# Side-chain recognition between a minibinder and a WGR domain-containing protein

The target is a WGR domain-containing protein from Paenibacillus, and the sequence used here may represent a single domain of it.

Target sequence: MMTIRHSIACDGSDVLVRETGLRSFEVSIQARINPLGKGNVLETFAGLEEAVAAAEHFCKLHAAAKEQGYHLEEGYFVKVDKPKHHVGRLLQERKSPDDLAALLLAQI

Starting binder, 74 residues: SFSYLIEKLKERAQMHPKYAYYFEEVITALENGEPESTILKIAEKGIGQGDEEVDIFFKALIPRLREKFAELNQ

Co-folded model of the target and the binder:
């Protein structure tokens, strides 16, 4: 049985932390205006505190990516004619919003 | 089946513990096989309870229940 452990409002979306099993915590995102939608899984973590921190961190990464013209698509930050960036990997690496912005700006 | 909607209702009861009764009453009615009209009346109770996200959910749920019942009757 999945258990909701944390929920954050994030620019028109809810970022959810679900306990999906022993030491399994899924971070996902769902649009607030479509609460019956499936949403997108961003990454899974072994610890609750780690997953909650990642959910909060995602909101900052999303804002940084959006300022550079990227949007979220199936767990990736994407922009036409640019490389995709896997959000789960960015969260695992603890990529800072400033480092992400610099990376995305340098994409030619 | 109503398994996806029941899953979403259970999630929302956990997200909004203050309003859990409204989600759980719909779950119980669905699991008991109550008629569509009864289930819709129960779901309507969740509208206007003072929380914006709860309100949005139940307003979205009503047409989705109608759609699901129409599918099951085909």

The site on the target combines a strand surface, which includes I4, S7, D14, L16, R18 and Q30, with a loop segment running from R32 to K38. The binder faces it with helices 1 and 4.

All structures and binding effects described here are computed, and experiments would be needed to confirm them. Each mutant is made from, and compared with, the best design so far, called the reference.

## 1. L5M+F57I

Binder L5, on helix 1, only grazes target L36, while F57, on helix 4, rests against target P35 and L36. The double mutant is predicted to bind far more weakly, and the starting design remains the reference.

M5 now meets target L36, as do binder L9 and L61, but I57 leaves it and lies against target R32 and P35. Binder Y4 also loses a hydrogen bond to the loop backbone. A branched side chain may cover the loop less well than a flat ring, although either change could be responsible.

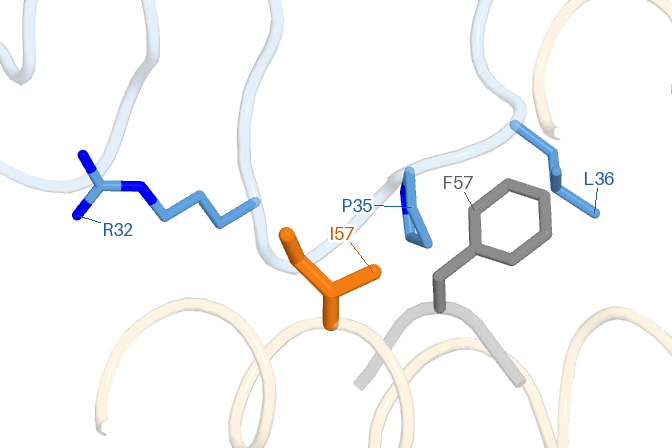
F57I beside target R32, P35 and L36, with the old side chain in gray, the new one in orange and target residues in blue. Each close-up shows one of several predicted models, with close polar atoms joined by dashes; the discussion ignores those that don't recur across predictions.

## 2. I56Y

Binder I56, on helix 4, touches target P35. With tyrosine here the modelled interface deteriorates, and the change is dropped.

Y56 reaches target I33 as well as P35, so lost contacts do not explain the result. The larger, more polar side chain may be harder to accommodate.

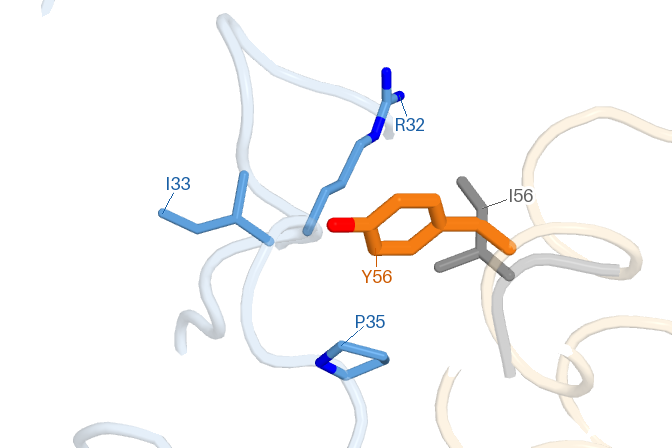
I56Y with target R32, I33 and P35.

## 3. M15Q

Binder M15, on helix 1, lies against target I4 and L16. The mutant is predicted to bind much worse and is set aside.

The binder can no longer be placed reliably on the target. Glutamine is close to methionine in size, which suggests that its polar amide is a poor partner for these two aliphatic residues.

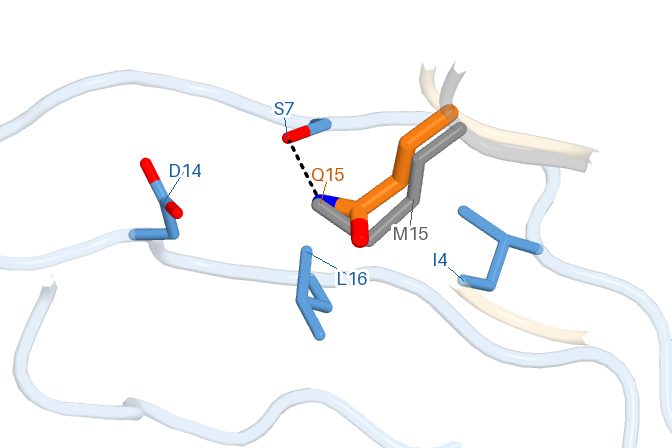
M15Q with target I4, S7, D14 and L16.

## 4. E53Q+K68E

On helix 4, binder E53 forms a salt bridge with target R32 but also sits near the like charge of target D14. Binder K68 has no lasting contact with the target. The predicted effect is neutral, and the reference stands.

Q53 still leans on target R32. Losing an attraction and a repulsion together may roughly balance, though the charge reversal at position 68 complicates that reading.

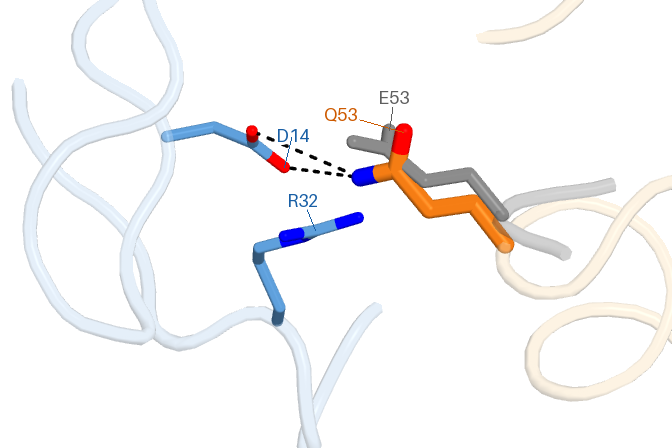
E53Q with target D14 and R32.

## 5. E53H+L61M

Binder E53, the partner of target R32, is replaced along with L61, which just brushes target L36. This mutant is predicted to bind more weakly, and neither change is kept.

H53 lies against target R32 and trades the salt bridge for a hydrogen bond, while M61 remains marginal. Since mutant 4 tolerates losing that bridge, the contacts offer no clear cause.

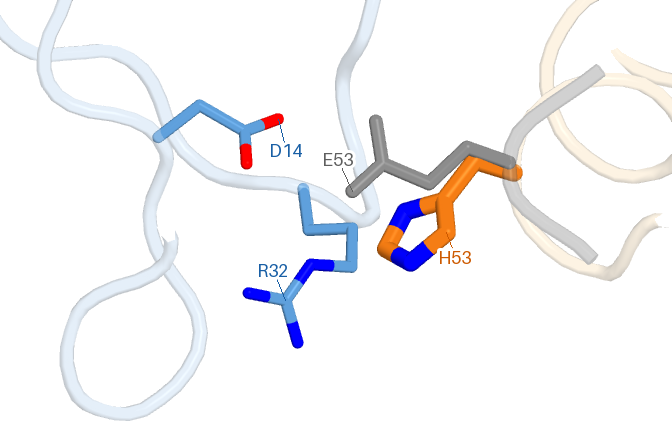
E53H with target D14 and R32.

## 6. Y4H

Binder Y4, on helix 1, hydrogen-bonds to the backbone of target L36, G37 and K38 and nestles against L36 and K38. The predicted effect is negative, so tyrosine stays.

H4 retains only the bond to target L36, and binder L5 gains contact with that leucine. Histidine is probably too short to reach along the loop as tyrosine does.

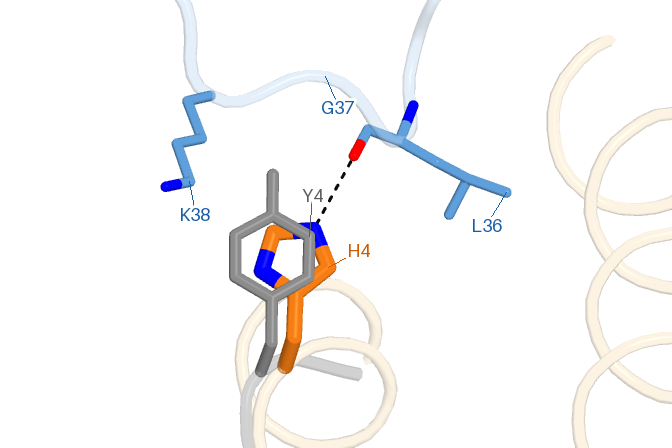
Y4H with target L36, G37 and K38.

## 7. E7D

Binder E7, on helix 1, makes glancing contact with target M2. The mutant is predicted to bind about as well as the reference, which is retained.

The shorter D7 keeps the charge but has no persistent partner on the target. The original contact apparently contributes little.

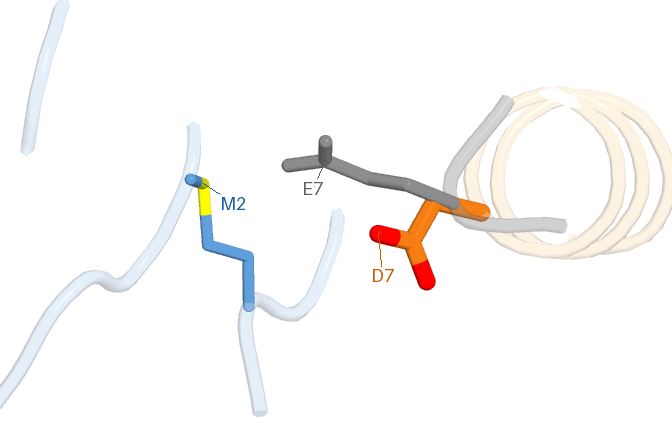
E7D with target M2.

## 8. L72E

Binder L72, near the end of helix 4, does not engage the target. The modelled interface is essentially unchanged, and the change is not carried forward.

E72 likewise stays clear of the site, which probably explains why the added charge matters so little.

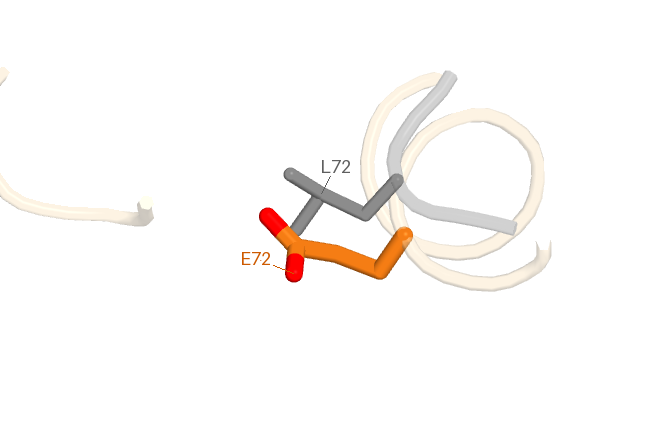
L72E, with no target residue near enough to be drawn.

## 9. M15Y+E53Q

Binder M15 covers target I4 and L16, while binder E53 pairs with target R32 close to D14. The mutant is predicted to bind more tightly and becomes the reference.

Y15 keeps contact with target I4 and extends to S7, hydrogen-bonding to its backbone. Q53 also bonds to target S7 and no longer presents a negative charge to D14. Along helix 1, binder E11 settles against target R18, binder R12 meets target I4, and binder Q14 moves its hydrogen bond from target I4 to T3. Binder K8 loses its bond to target G37.

Tyrosine plausibly helps by combining a nonpolar face with a polar tip. E53Q appears in the neutral mutant 4, but it has a different partner here, so the gain belongs to the pair.

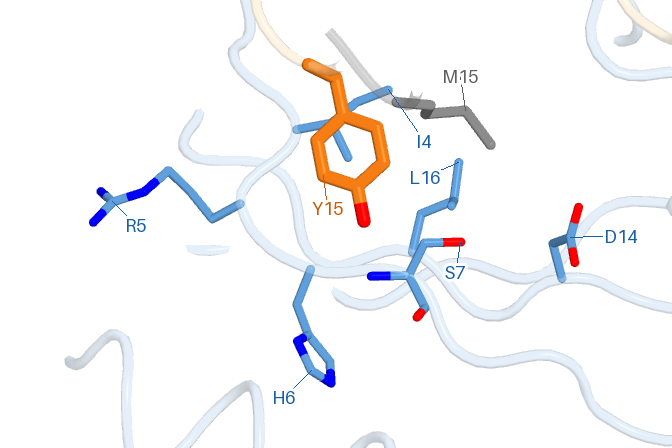
M15Y with target I4, R5, H6, S7, D14 and L16.

## 10. Y15H

Binder Y15 spans target I4 and S7 and bonds to the S7 backbone. With histidine the modelled interface deteriorates sharply, and the reference holds.

H15 touches only target I4, and binder Y4 loses its bond to target G37. The smaller ring seems unable to bridge the same length of strand, so aromatic character alone appears insufficient.

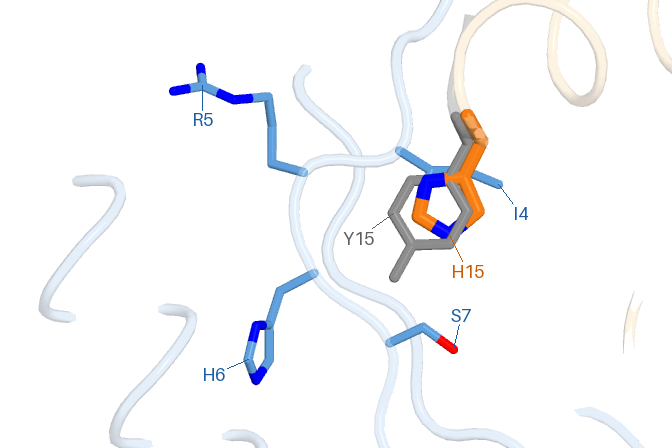
Y15H with target I4, R5, H6 and S7.

## 11. R12Y

Binder R12, on helix 1, leans on target I4 without forming a salt bridge to the target. The predicted effect is positive, and R12Y joins M15Y+E53Q in the reference.

Y12 preserves the contact with target I4 and adds a hydrogen bond to target Q30. Binder L5 closes on target L36, while binder Q14 gives up its bond to target T3. A neutral ring likely suits the isoleucine better than arginine does, while holding a hydroxyl within reach of the glutamine.

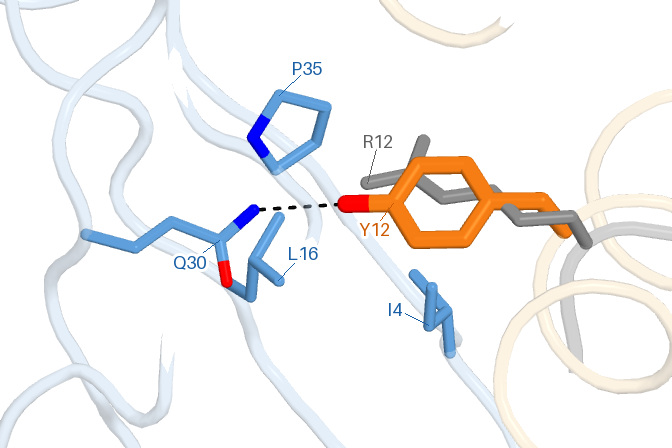
R12Y with target I4, L16, Q30 and P35.

## 12. Y12F

This change removes only the hydroxyl of binder Y12, the residue that touches target I4 and bonds to Q30. The mutant is predicted to bind far more weakly and is discarded.

F12 contacts target I4 and P35, but the bond to Q30 is gone, as is the contact between binder L5 and target L36. So narrow a comparison points to the hydroxyl as a major part of tyrosine's advantage here.

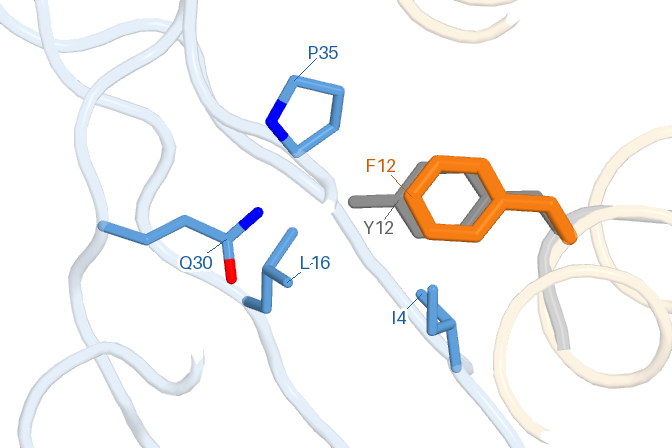
Y12F with target I4, L16, Q30 and P35.

## 13. K8A+R64L

Binder K8 and R64 both lie against target L36, from helices 1 and 4 respectively. R64 also bonds to its backbone, while K8 sits near the like charge of target R18. The predicted effect is strongly negative, and both original residues stay.

No dependable binding arrangement emerges. Any relief of repulsion is presumably outweighed by losing long side chains around target L36, or the backbone bond, but the two changes cannot be separated.

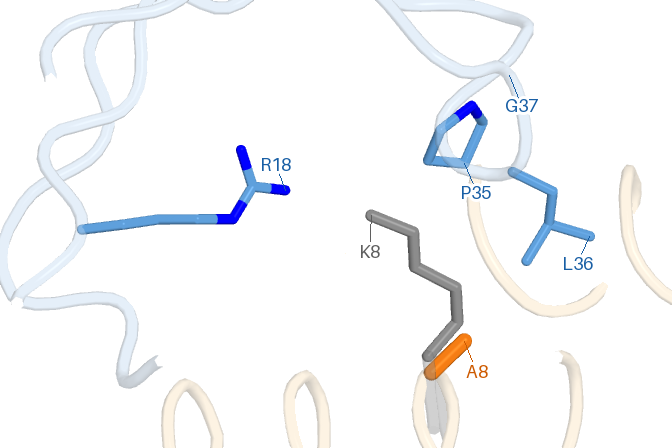
K8A, with the mutant laid onto the reference pose, beside target R18, P35, L36 and G37.

## 14. F57M

The ring of binder F57 rests on target P35 and L36. The methionine mutant is predicted to bind worse and is not adopted.

M57 reaches the same two residues, although binder I56 loses touch with target I33. A flexible chain probably matches the proline and leucine less closely than a broad, rigid ring.

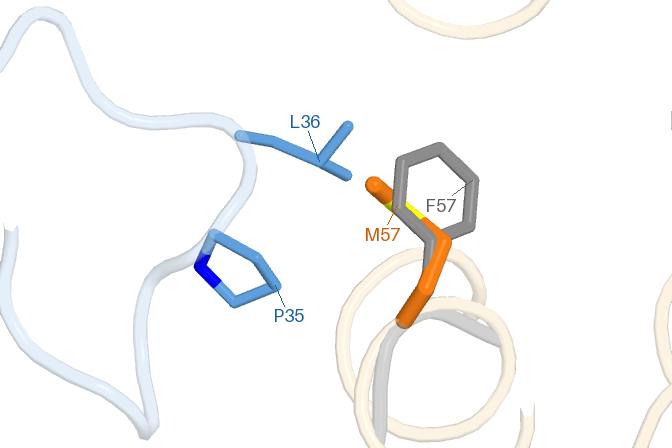
F57M with target P35 and L36.

## 15. Y15R

In the current reference, binder Y15 lies along target I4, H6 and S7 and bonds to the S7 backbone. The modelled interface deteriorates with arginine, so tyrosine is retained.

R15 touches target I4 and L16, forms a salt bridge with D14 and bonds to Q30. Binder Y4 and K8 gain hydrogen bonds too. However, binder Y12 loses both target I4 and Q30, and binder E11 fits less closely against target R18. The new interactions seem to displace more valuable ones.

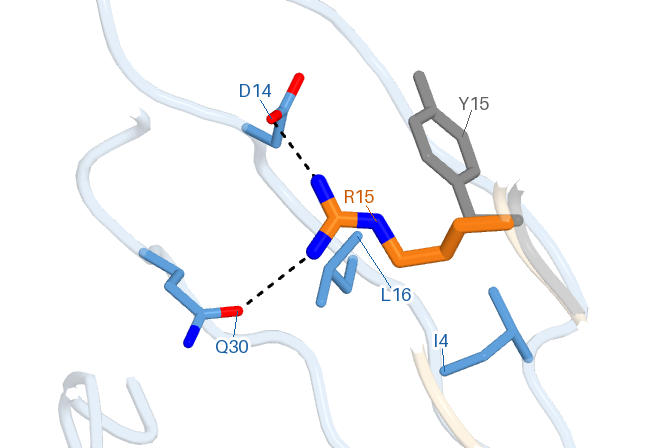
Y15R, with the reference binder laid onto the new pose, beside target I4, D14, L16 and Q30.

## 16. Y15K

Lysine now replaces binder Y15 at its place along target I4, H6 and S7. The mutant is predicted to bind much worse, leaving the reference as it is.

K15 makes only a salt bridge with target D14. Binder K8, Y12 and Q53 gain contacts with the loop, but binder L5, E11 and Y12 lose their packing against target L36, R18 and I4, respectively. Charge pairing appears a poor substitute for covering the strand, which arginine at least partly does.

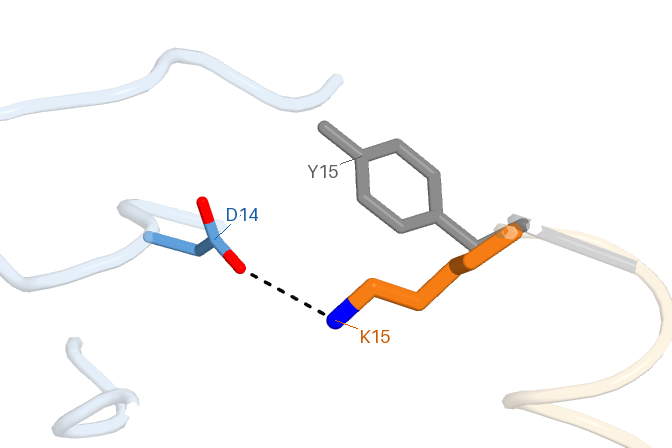
Y15K, with the reference binder laid onto the new pose, beside target D14.

## 17. Y4Q+A60L

Binder Y4 bonds to the backbone of target L36 and G37, and the small A60, on helix 4, sits against target P35. The predicted effect is strongly negative, and neither change is kept.

The modelled complex is too uncertain for contacts to be read. Glutamine may fall short of the backbone, and leucine may crowd the proline; either or both could account for the loss.

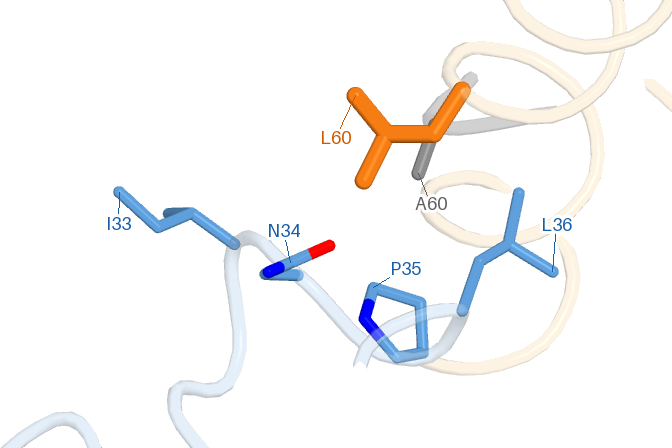
A60L with target I33, N34, P35 and L36.

## 18. F57G

Glycine removes the whole side chain of binder F57, which covers target P35 and L36. The mutant is predicted to bind far more weakly and is set aside.

The binder finds no well-defined position. The change probably leaves a gap in the nonpolar contact, and glycine may also destabilize helix 4. Both ideas fit the smaller penalty for methionine.

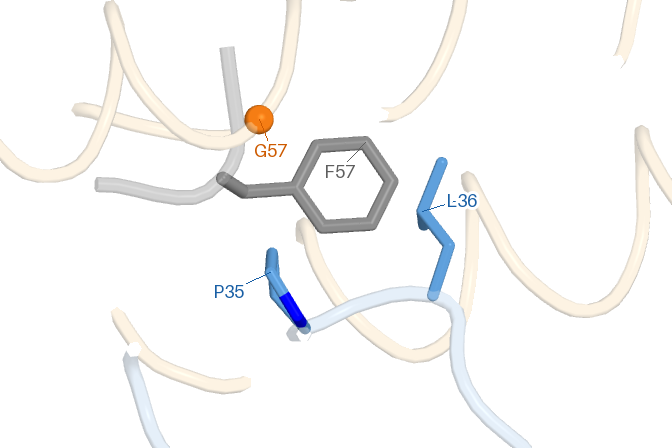
F57G with target P35 and L36.

## 19. E11Y+F57W

Binder E11 touches target I4 and R18 and forms a salt bridge with the latter, while binder F57 meets target P35 and L36. The modelled interface deteriorates severely, and the reference is unchanged.

No trustworthy placement is obtained. Tyrosine cannot preserve the salt bridge, and tryptophan may be too bulky against the loop, but their separate effects are unknown.

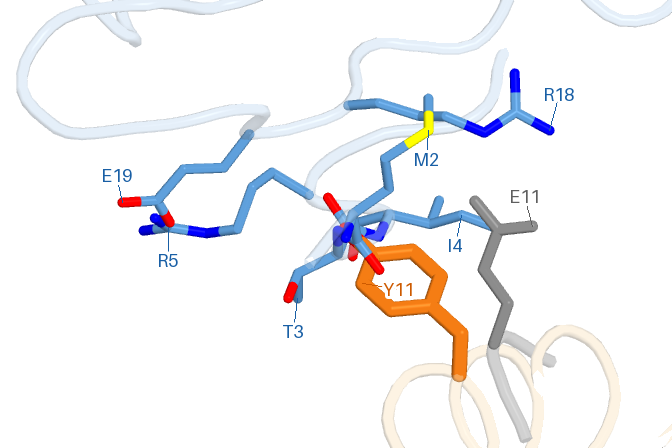
E11Y, with the mutant laid onto the reference pose, beside target M2, T3, I4, R5, R18 and E19.

## What the target asks of a binder

The best design overall is mutant 11, which carries R12Y+M15Y+E53Q. It is predicted to bind far better than the starting design, and its interface is modelled with confidence.

Final sequence: SFSYLIEKLKEYAQYHPKYAYYFEEVITALENGEPESTILKIAEKGIGQGDEQVDIFFKALIPRLREKFAELNQ

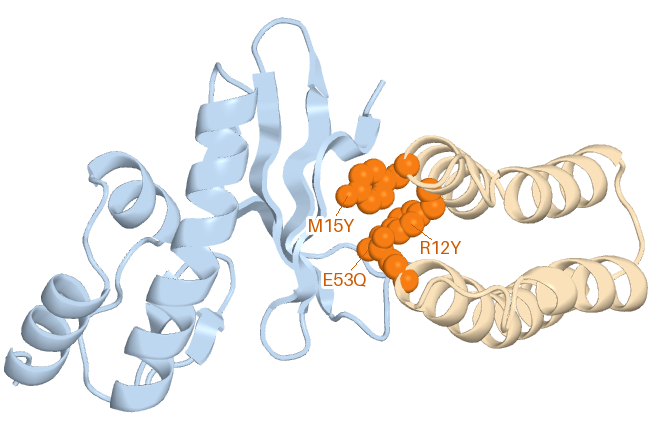
The whole final complex, with the target in pale blue, the binder in pale orange and the side chains that differ from the start as orange spheres.

Against the target's strands, the predictions favor tyrosine at binder positions 12 and 15. Both rings touch target I4, and each residue adds a hydrogen bond, Y12 to target Q30 and Y15 to the backbone of target S7. Phenylalanine at 12 is disfavored, as are histidine, glutamine, lysine and arginine at 15. Alongside Y15, a neutral Q53 bonds to target S7 and D14. Binder E11 and E52 pair with target R18 and R32, respectively, though neither is tested alone.

Against the loop, the predictions favor phenylalanine at binder position 57, covering target P35 and L36, over a flexible or absent side chain. They also prefer tyrosine to histidine at position 4, where it reaches the loop backbone. Binder L5, K8, I56, A60, L61 and R64 complete this surface. Tyrosine at 56 is disfavored, and keeping A60 small and K8 and R64 long looks prudent, although the evidence for those three comes from paired changes.

Peripheral binder positions 7, 68 and 72 appear tolerant of the changes tried. Within the site, the predictions favor rings that fit the nonpolar surface and hydroxyls that reach a partner, and they discourage giving up that fit for an extra salt bridge.